Designing an antibody Fv against a helix-turn-helix domain protein

The starting design is an antibody Fv whose heavy chain (HC) and light chain (LC) loops rest on a largely helical surface of a helix-turn-helix domain protein. All structures and binding effects described here are computed, and none comes from experiment. Residues are numbered sequentially along each chain, and those without an HC or LC label belong to the target.

Target sequence: MEIRCRLGELLEERGLMKKFIAKKLEVSPQTVSSWIHNNHFIPMDKAFWLADFLGVKVDDLYEIKKDPQ

Starting design: VH: EVQLQQSGTVLARPGASVKMSCKASGYTFTSYSLHWVKQRPGQGLEWIGTINRNGRTASYNQKFKGKAKLTAVTSASTAYMEVSSLTNEDSAVYYCTREIDYFNFGLGYWGQGTSVTVSS VL: DVLMTQTPLSLPVSLGDQASISCRSSQSLDERILALLLEWYLQKPGQSPKLLIYKASNRFSGVPDRFSGSGSGTDFTLKISRVEAEDLGVYYCFQEGLEDTFGGGTKLEIK

A model of the two together, with the target as the first chain:
């Protein structure tokens, strides 16, 4: 089972830059990249903010991939 | 009640620096960032930058990088802006302002402004 | 660089008229996101600016319902259904972005 972050595609669909999200959440662009590349999970407070801002549910920020086939 | 009380009028000479203050009350200071806005006499509003809610990091309009420095003393609920190497173009009213809440954008609370006059 | 183009620069009115002020954002973002980041301010003579509208159409606390905001694509409009004397002053749109940007202003004044 693998948990994949969907933030990267959600931002790209809306024309949003990682730098802009970093500014609004008061984190570094590297921190946003670390979420997108599954190096770290998005903190819950920021996940709620992102969901509200992007117009999605919090659980839409992640996809659960079960074993293939 | 949210209030932003700014420091008084400054008369300064070219080449000097001025440091102005914005004392916040009526809310938890570290819950919200503060913005600074410039307005020259008879002219429009310009966004200068934002001091983050942690009081340690700031983001700037590129035009004001190296001209303005934003700081805060969180234990005193006070934000500061220093404007350096003053010229006549720095003569303006400077406002501090706070966002309305965490989820929404909008500068809902404004200080009364600090007037700076740079005279030769 | 974001450019906020505000029209007209000056809007002479009679009391009781409807007024309409336009603002165009040069920011290339999804239409919904642009609206979330768009605000309107009024500055009366000798006063600090005051927030009127946020999220393109939401009235801030204490703002009369004669003020309304709307948007389509990158174009945003502030309307005042019946201008009152206390509505006179300079109106600014504001676009949040990588660098936040005010429009140039529209002066609402008596004919």
């Amino acid at each position: 089972m693998e948990i994949r972050c969907r933030l990267g595609e959600l931002l790209e669909e809306r024309g949003l830059m990682k730098k802009f999200i970093a500014k609004k959440l008061e984190v570094s662009p590297q921190t946003v990249s670390s979420w997108i590349h599954n190096n770290h999970f998005i903190p819950m407070d920021k996940a709620f903010w992102l969901a509200d801002f992007l117009g999605v549910k919090v659980d839409d920020l992640y996809e659960i991939k079960k074993d293939p086939q | 009640e949210v209030q932003l009380q700014q420091s008084g009028t400054v008369l300064a000479r070219p080449g000097a620096s001025v440091k102005m203050s914005c004392k916040a009350s009526g809310y938890t200071f570290t819950s919200y960032s503060l913005h600074w806005v410039k307005q020259r006499p008879g002219q429009g509003l310009e966004w200068i930058g934002t001091i983050n809610r942690n009081g340690r990091t700031a983001s700037y309009n590129q035009k004001f990088k190296g001209k303005a420095k934003l700081t805060a003393v969180t234990s005193a609920s006070t934000a500061y802006m220093e404007v350096s190497s003053l010229t006549n173009e720095d003569s303006a009213v400077y406002y501090c302002t706070r966002e309305i809440d965490y989820f929404n954008f909008g500068l809902g609370y404004w200080g009364q402004g600090t007037s700076v006059t740079v005279s030769s | 660089d974001v450019l906020m183009t505000q029209t007209p620069l000056s809007l002479p009115v009679s009391l009781g008229d409807q007024a309409s002020i336009s603002c165009r954002s040069s920011q290339s973002l999804d239409e919904r996101i642009l609206a979330l980041l768009l605000e309107w301010y009024l500055q009366k003579p000798g006063q600090s600016p005051k927030l009127l509208i946020y999220k393109a159409s939401n009235r801030f606390s204490g703002v009369p319902d004669r003020f309304s905001g709307s948007g389509s694509g990158t174009d945003f409009t502030l309307k005042i259904s019946r201008v009152e004397a206390e509505d006179l002053g300079v109106y600014y749109c504001f676009q949040e972005g990588l660098e936040d940007t005010f429009g140039g202003g529209t002066k609402l004044e008596i004919k």

In CDR-H2, HC N52 and HC R53 meet E26, the arginine forming a salt bridge. CDR-H3 sets HC Y102, HC F103 and HC F105 against W49. CDR-L1 lays HC F105's hydrophobic neighbours, LC L29, LC I33, LC L36 and LC L37, across L16, F20 and F53. In CDR-L3, LC L98 lies against M17, K19 and F20, while LC E96 and LC D100 pair with K24 and K23, respectively.

The first variant changes R to N at LC position 32 and L to W at LC position 98. Predicted affinity is much lower. LC R32 originally donates a hydrogen bond to the backbone of F53, and LC L98 combines its packing with a backbone hydrogen bond to K23. The variant yields no reliable model of the complex. Asparagine may be too short or tryptophan too bulky, but this pair cannot separate the two effects.

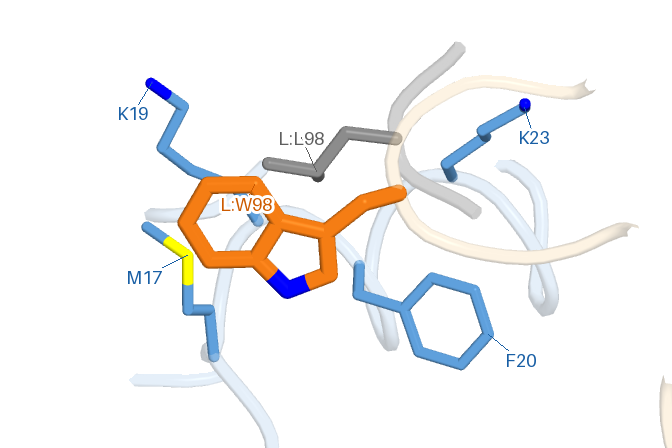
L to W at LC position 98, overlaid on the earlier pose near M17, K19, F20 and K23, with the old side chain gray, the new one orange and target residues blue. Here and below, any dashes link polar atoms that lie close in one sampled model; the description keeps to bonds found in a majority of the models.

Changing R to D at HC position 53 is expected to hurt badly. The arginine packs against E26 and holds it through a salt bridge and a backbone hydrogen bond. Aspartate would face that glutamate with a like charge, which may explain why no dependable pose emerges.

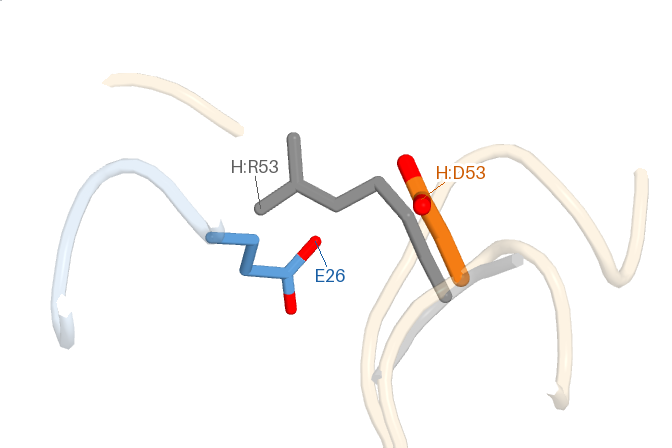
R to D at HC position 53, beside E26.

The next variant combines F to P at HC position 105 with E to D at LC position 99, and predicted affinity is lower. HC F105 lies against K24, W49 and F53, whereas LC E99 only grazes K23. Neither replacement keeps a stable contact. HC R53 gains a salt bridge to D45 and HC F103 reaches F48, but the HC R53 backbone bond to E26 and the packing of LC L29 are lost. Removing the aromatic ring is the likelier cause, although it is not isolated here.

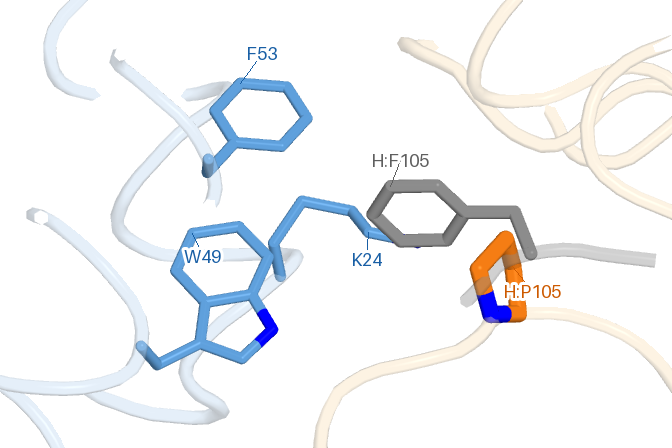
F to P at HC position 105, with K24, W49 and F53.

With R to G at HC position 53, predicted affinity is far lower. Glycine makes no lasting contact with the target, and LC L29 also slips off L16. Since glycine brings no negative charge, repulsion cannot be the whole story at this position. The arginine's own grip on E26 appears to matter.

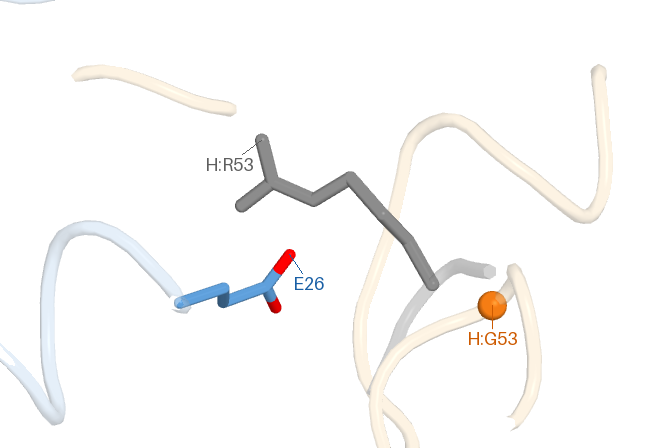
R to G at HC position 53, beside E26.

A change of F to E at HC position 105 is expected to hurt severely. Glutamate only brushes K24 and W49 and leaves F53 altogether. HC N52 gains a hydrogen bond to E26, but the backbone bonds from HC R53 to E26 and from HC Y102 to W49 disappear. Together with the proline variant, this suggests that the site needs a broad nonpolar side chain, despite the nearby lysine.

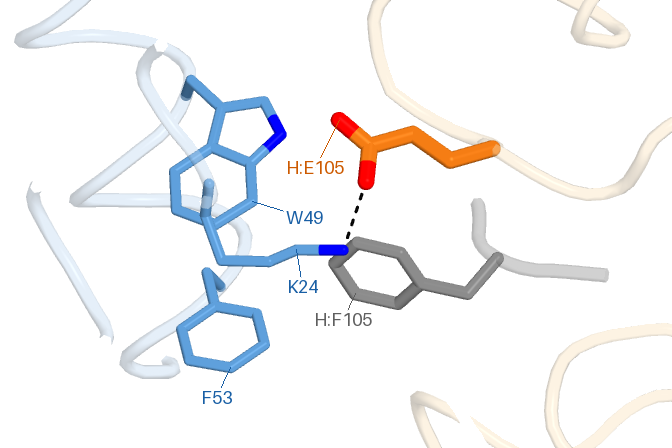
F to E at HC position 105, with K24, W49 and F53.

On its own, L to F at LC position 98 makes predicted affinity much lower. The leucine's contacts with M17, K19, F20 and K23 give way to a complex that cannot be modelled with confidence. Phenylalanine is also hydrophobic, so shape is the probable difficulty. As with tryptophan, a rigid ring may not fit.

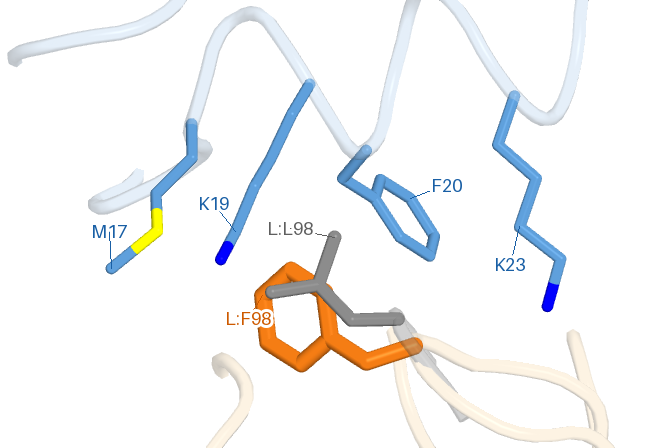
L to F at LC position 98, with M17, K19, F20 and K23.

Another variant changes S to R at HC position 33 and S to Q at LC position 28. Predicted affinity is higher. The HC serine scarcely reaches E26, but arginine packs against it, forms a salt bridge and donates hydrogen bonds to the backbone of K23 and K24. These gains seem to outweigh the nearby positive charge of K24. LC position 28 only skims G15 with either residue, so the contacts point to the arginine without proving it responsible. Both changes are carried forward as the best design so far.

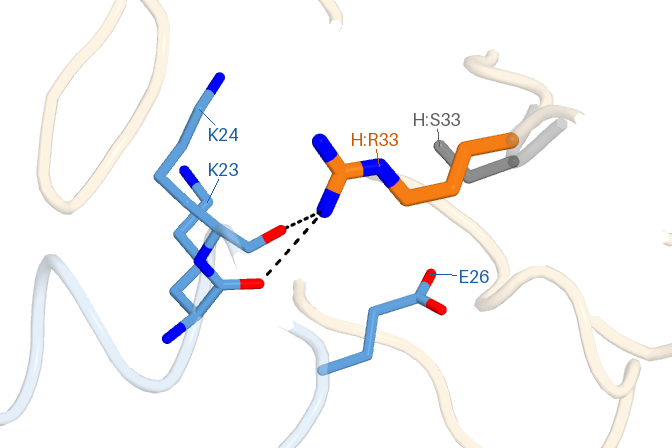
S to R at HC position 33, with K23, K24 and E26.

Building on that design, Y to F at HC position 102 is expected to help. In this background the tyrosine packs on W49 and hydrogen bonds to the backbone of D45. Phenylalanine gives up that bond, stays against W49, bonds to it through the backbone and adds packing on L25. HC R33 loses its bond to K23, and HC F103 leaves D52. Removing the hydroxyl may let the ring settle into a more hydrophobic spot. The change is kept.

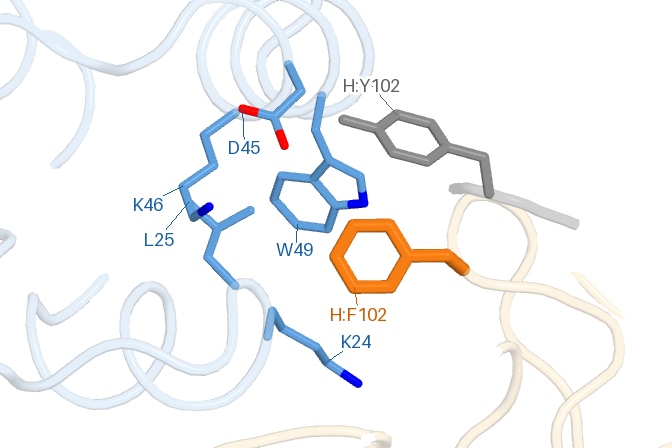
Y to F at HC position 102, with K24, L25, D45, K46 and W49.

When L to Q at LC position 29 accompanies E to D at LC position 99, predicted affinity is lower than for the best design so far. The leucine covers G15 and L16, while glutamine retains only a glancing contact with G15. LC position 99 stays at the margin of K23 either way, so lost hydrophobic packing is the more plausible explanation.

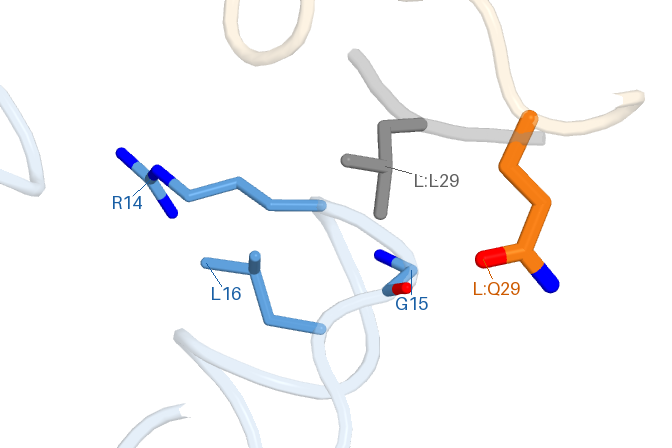
L to Q at LC position 29, with R14, G15 and L16.

Taken alone, R to N at LC position 32 is expected to hurt. In the best design so far, this arginine hydrogen bonds to the backbone of D52 and F53, near the end of a helix. Such exposed carbonyls suit a long, positively charged donor. Asparagine, presumably too short, makes no consistent contact.

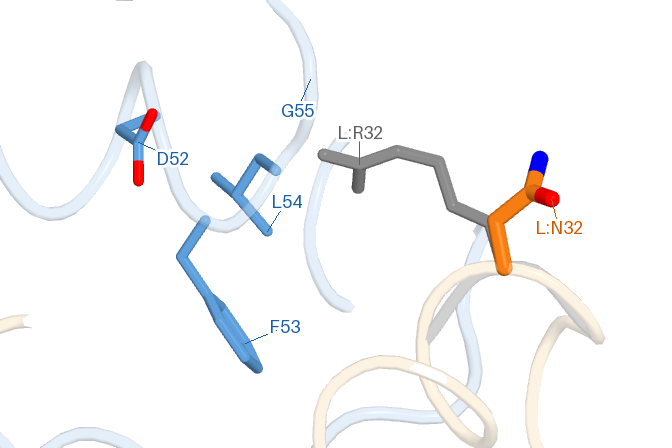
R to N at LC position 32, with D52, F53, L54 and G55.

Pairing S to L at HC position 59 with L to T at LC position 37 gives a far lower predicted affinity. The new HC leucine packs on K23, which serine hardly reaches. The LC threonine, however, loses F53 and barely meets F20. LC L29 shifts from G15 and L16 to F20, and HC F102 leaves L25. A smaller, more polar residue over the target's phenylalanines probably costs more than the new contacts return.

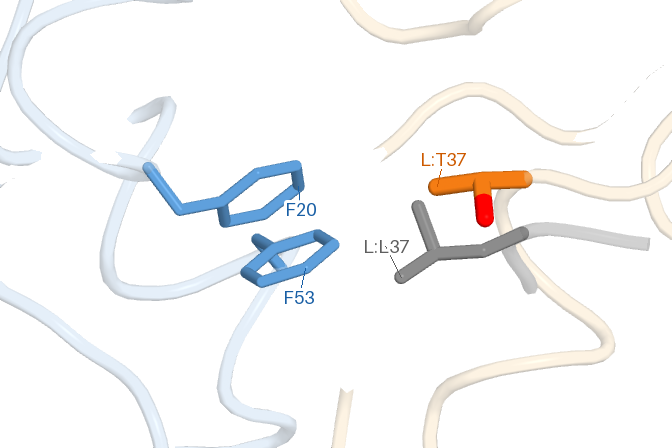
L to T at LC position 37, with F20 and F53.

The next changes are R to H at HC position 33 and Q to T at LC position 28. Predicted affinity is much lower, and no trustworthy pose is found. Histidine is shorter than arginine and mostly uncharged, so it is unlikely to preserve both the E26 salt bridge and the bond to the K24 backbone. The LC glutamine has only a faint contact with G15 to lose, making the HC change the main suspect.

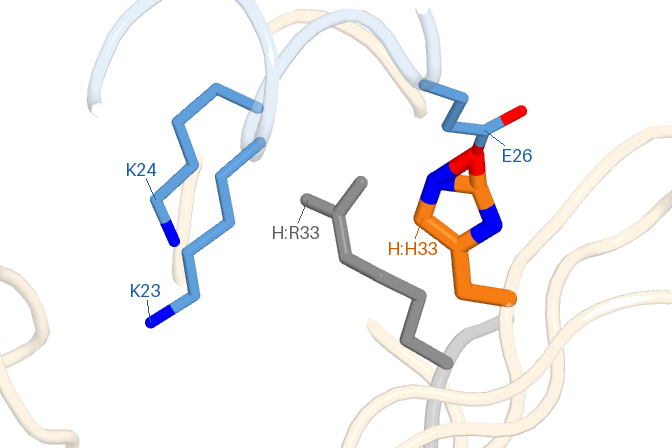
R to H at HC position 33, with K23, K24 and E26.

Together, S to Y at HC position 59 and F to Y at HC position 103 are expected to help. HC Y59 packs on K23, whose long aliphatic stem suits an aromatic face. HC Y103 keeps the packing on W49 and adds a hydrogen bond to D45 and a backbone bond to W49. HC F102 moves from W49 toward E26, HC R33 regains its bond to K23, and LC L98 loses F20. Either tyrosine could supply the gain, and both enter the best design so far.

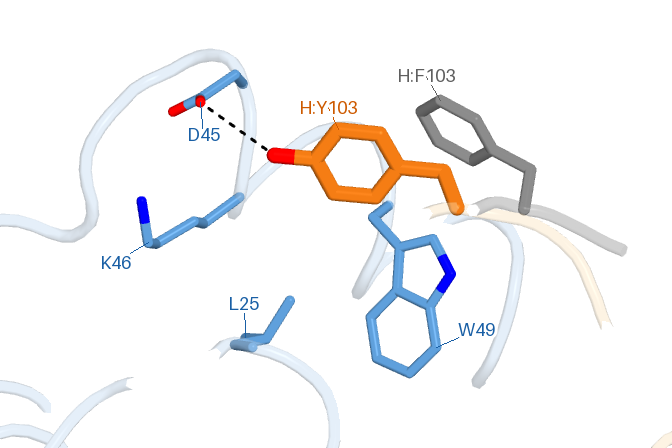
F to Y at HC position 103, with L25, D45, K46 and W49.

With R to D at HC position 33 and Y to L at HC position 59, predicted affinity is far lower. The arginine's bonds to K23, K24 and E26 are at stake, along with the tyrosine's packing on K23, and the variant has no reliable pose. Aspartate cannot donate hydrogen bonds to backbone carbonyls and would repel E26. That is a likely cause, though the leucine may contribute.

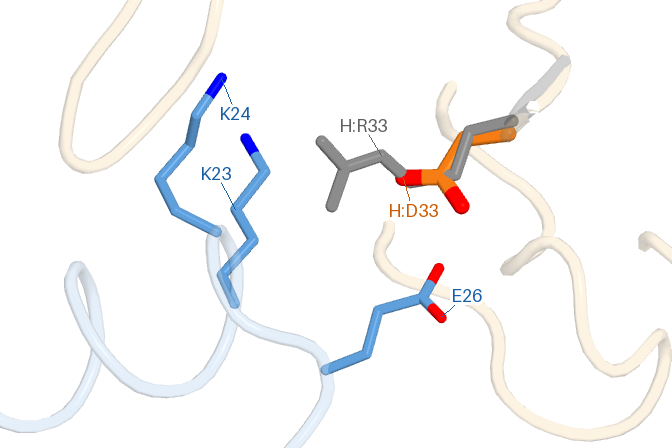
R to D at HC position 33, overlaid on the earlier pose near K23, K24 and E26.

Changing N to L at HC position 52 and L to V at LC position 98 leaves predicted affinity about the same. The HC leucine packs on E26 as asparagine does. The valine preserves the K19 contact and the backbone bond to K23, and also reaches F20. HC Y59 gains K19, while the bonds from HC R33 to K23 and HC Y103 to D45 drop out. LC position 98 seems to accept a smaller aliphatic residue more readily than a ring. Neither change is kept.

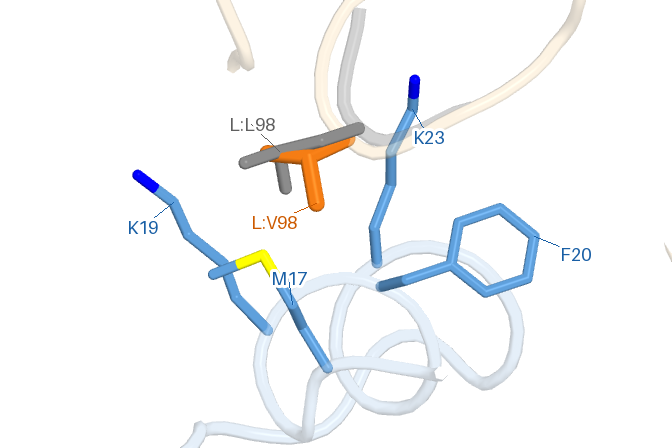
L to V at LC position 98, with M17, K19, F20 and K23.

The combination of Y to N at HC position 59 and L to N at LC position 29 is expected to hurt. The HC asparagine still touches K23, though it offers less surface. The LC asparagine trades packing on G15 and L16 for a hydrogen bond to the G15 backbone. As with glutamine, a polar side chain here seems a poor substitute for leucine, but the loss of tyrosine may matter too.

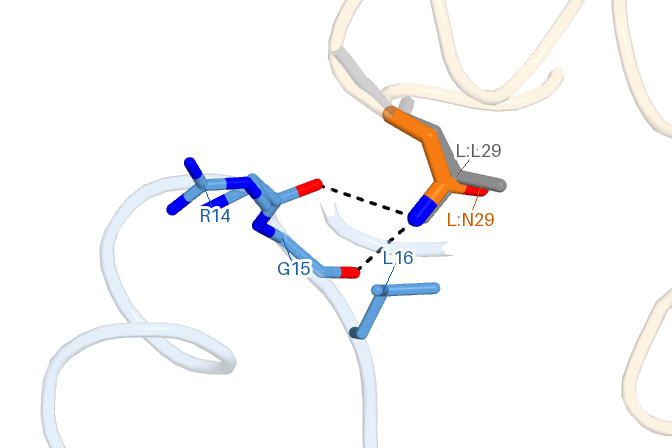
L to N at LC position 29, with R14, G15 and L16.

For Y to F at HC position 59 with I to N at LC position 33, predicted affinity is much lower. Phenylalanine maintains the packing on K23. The asparagine abandons the isoleucine's contacts with L16 and F53 and only brushes R14. LC L29 also leaves L16, and hydrogen bonds from LC R32 to D52 and HC R33 to K23 are lost. Disruption of the hydrophobic CDR-L1 cluster is the most likely reason.

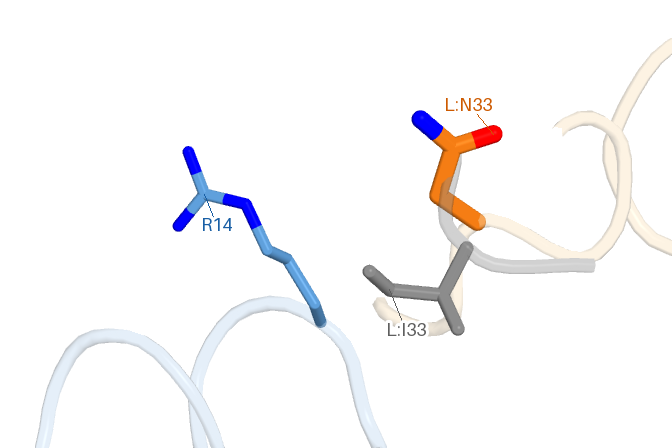
I to N at LC position 33 near R14, with the old binder overlaid on the new pose.

The best design overall carries S to R at HC position 33, S to Y at HC position 59, Y to F at HC position 102, F to Y at HC position 103 and S to Q at LC position 28. Its interface is modelled with confidence, and its predicted affinity is far higher than that of the starting design.

Final design: VH: EVQLQQSGTVLARPGASVKMSCKASGYTFTSYRLHWVKQRPGQGLEWIGTINRNGRTAYYNQKFKGKAKLTAVTSASTAYMEVSSLTNEDSAVYYCTREIDFYNFGLGYWGQGTSVTVSS VL: DVLMTQTPLSLPVSLGDQASISCRSSQQLDERILALLLEWYLQKPGQSPKLLIYKASNRFSGVPDRFSGSGSGTDFTLKISRVEAEDLGVYYCFQEGLEDTFGGGTKLEIK

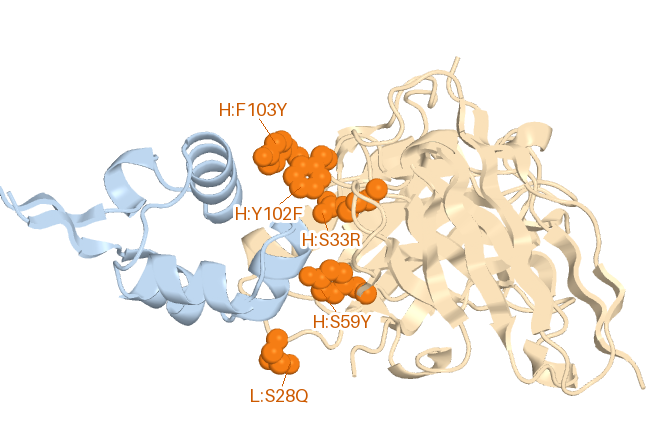
The whole final complex, with the target pale blue, the binder pale orange and side chains that differ from the start as orange spheres.

Against this target, the predictions favor long, positively charged side chains around E26, supplied by HC R33 and HC R53, and another at LC position 32 to reach the backbone of D52 and F53. They favor aromatic residues in CDR-H3: HC F102 against L25, HC Y103 against W49 and D45, and HC F105 among K24, W49 and F53. The patch of L16, F20 and F53 appears to want aliphatic residues at LC positions 29, 33 and 37. Beside K19 and K23, leucine or valine suits LC position 98, and tyrosine is a reasonable choice at HC position 59. The salt bridges from LC E96 and LC D100 to the target's lysines remain, though no variant tests them. The predictions argue against short or acidic replacements for the arginines facing E26, polar residues over the hydrophobic patch, loss of the ring at HC position 105, and aromatic bulk at LC position 98.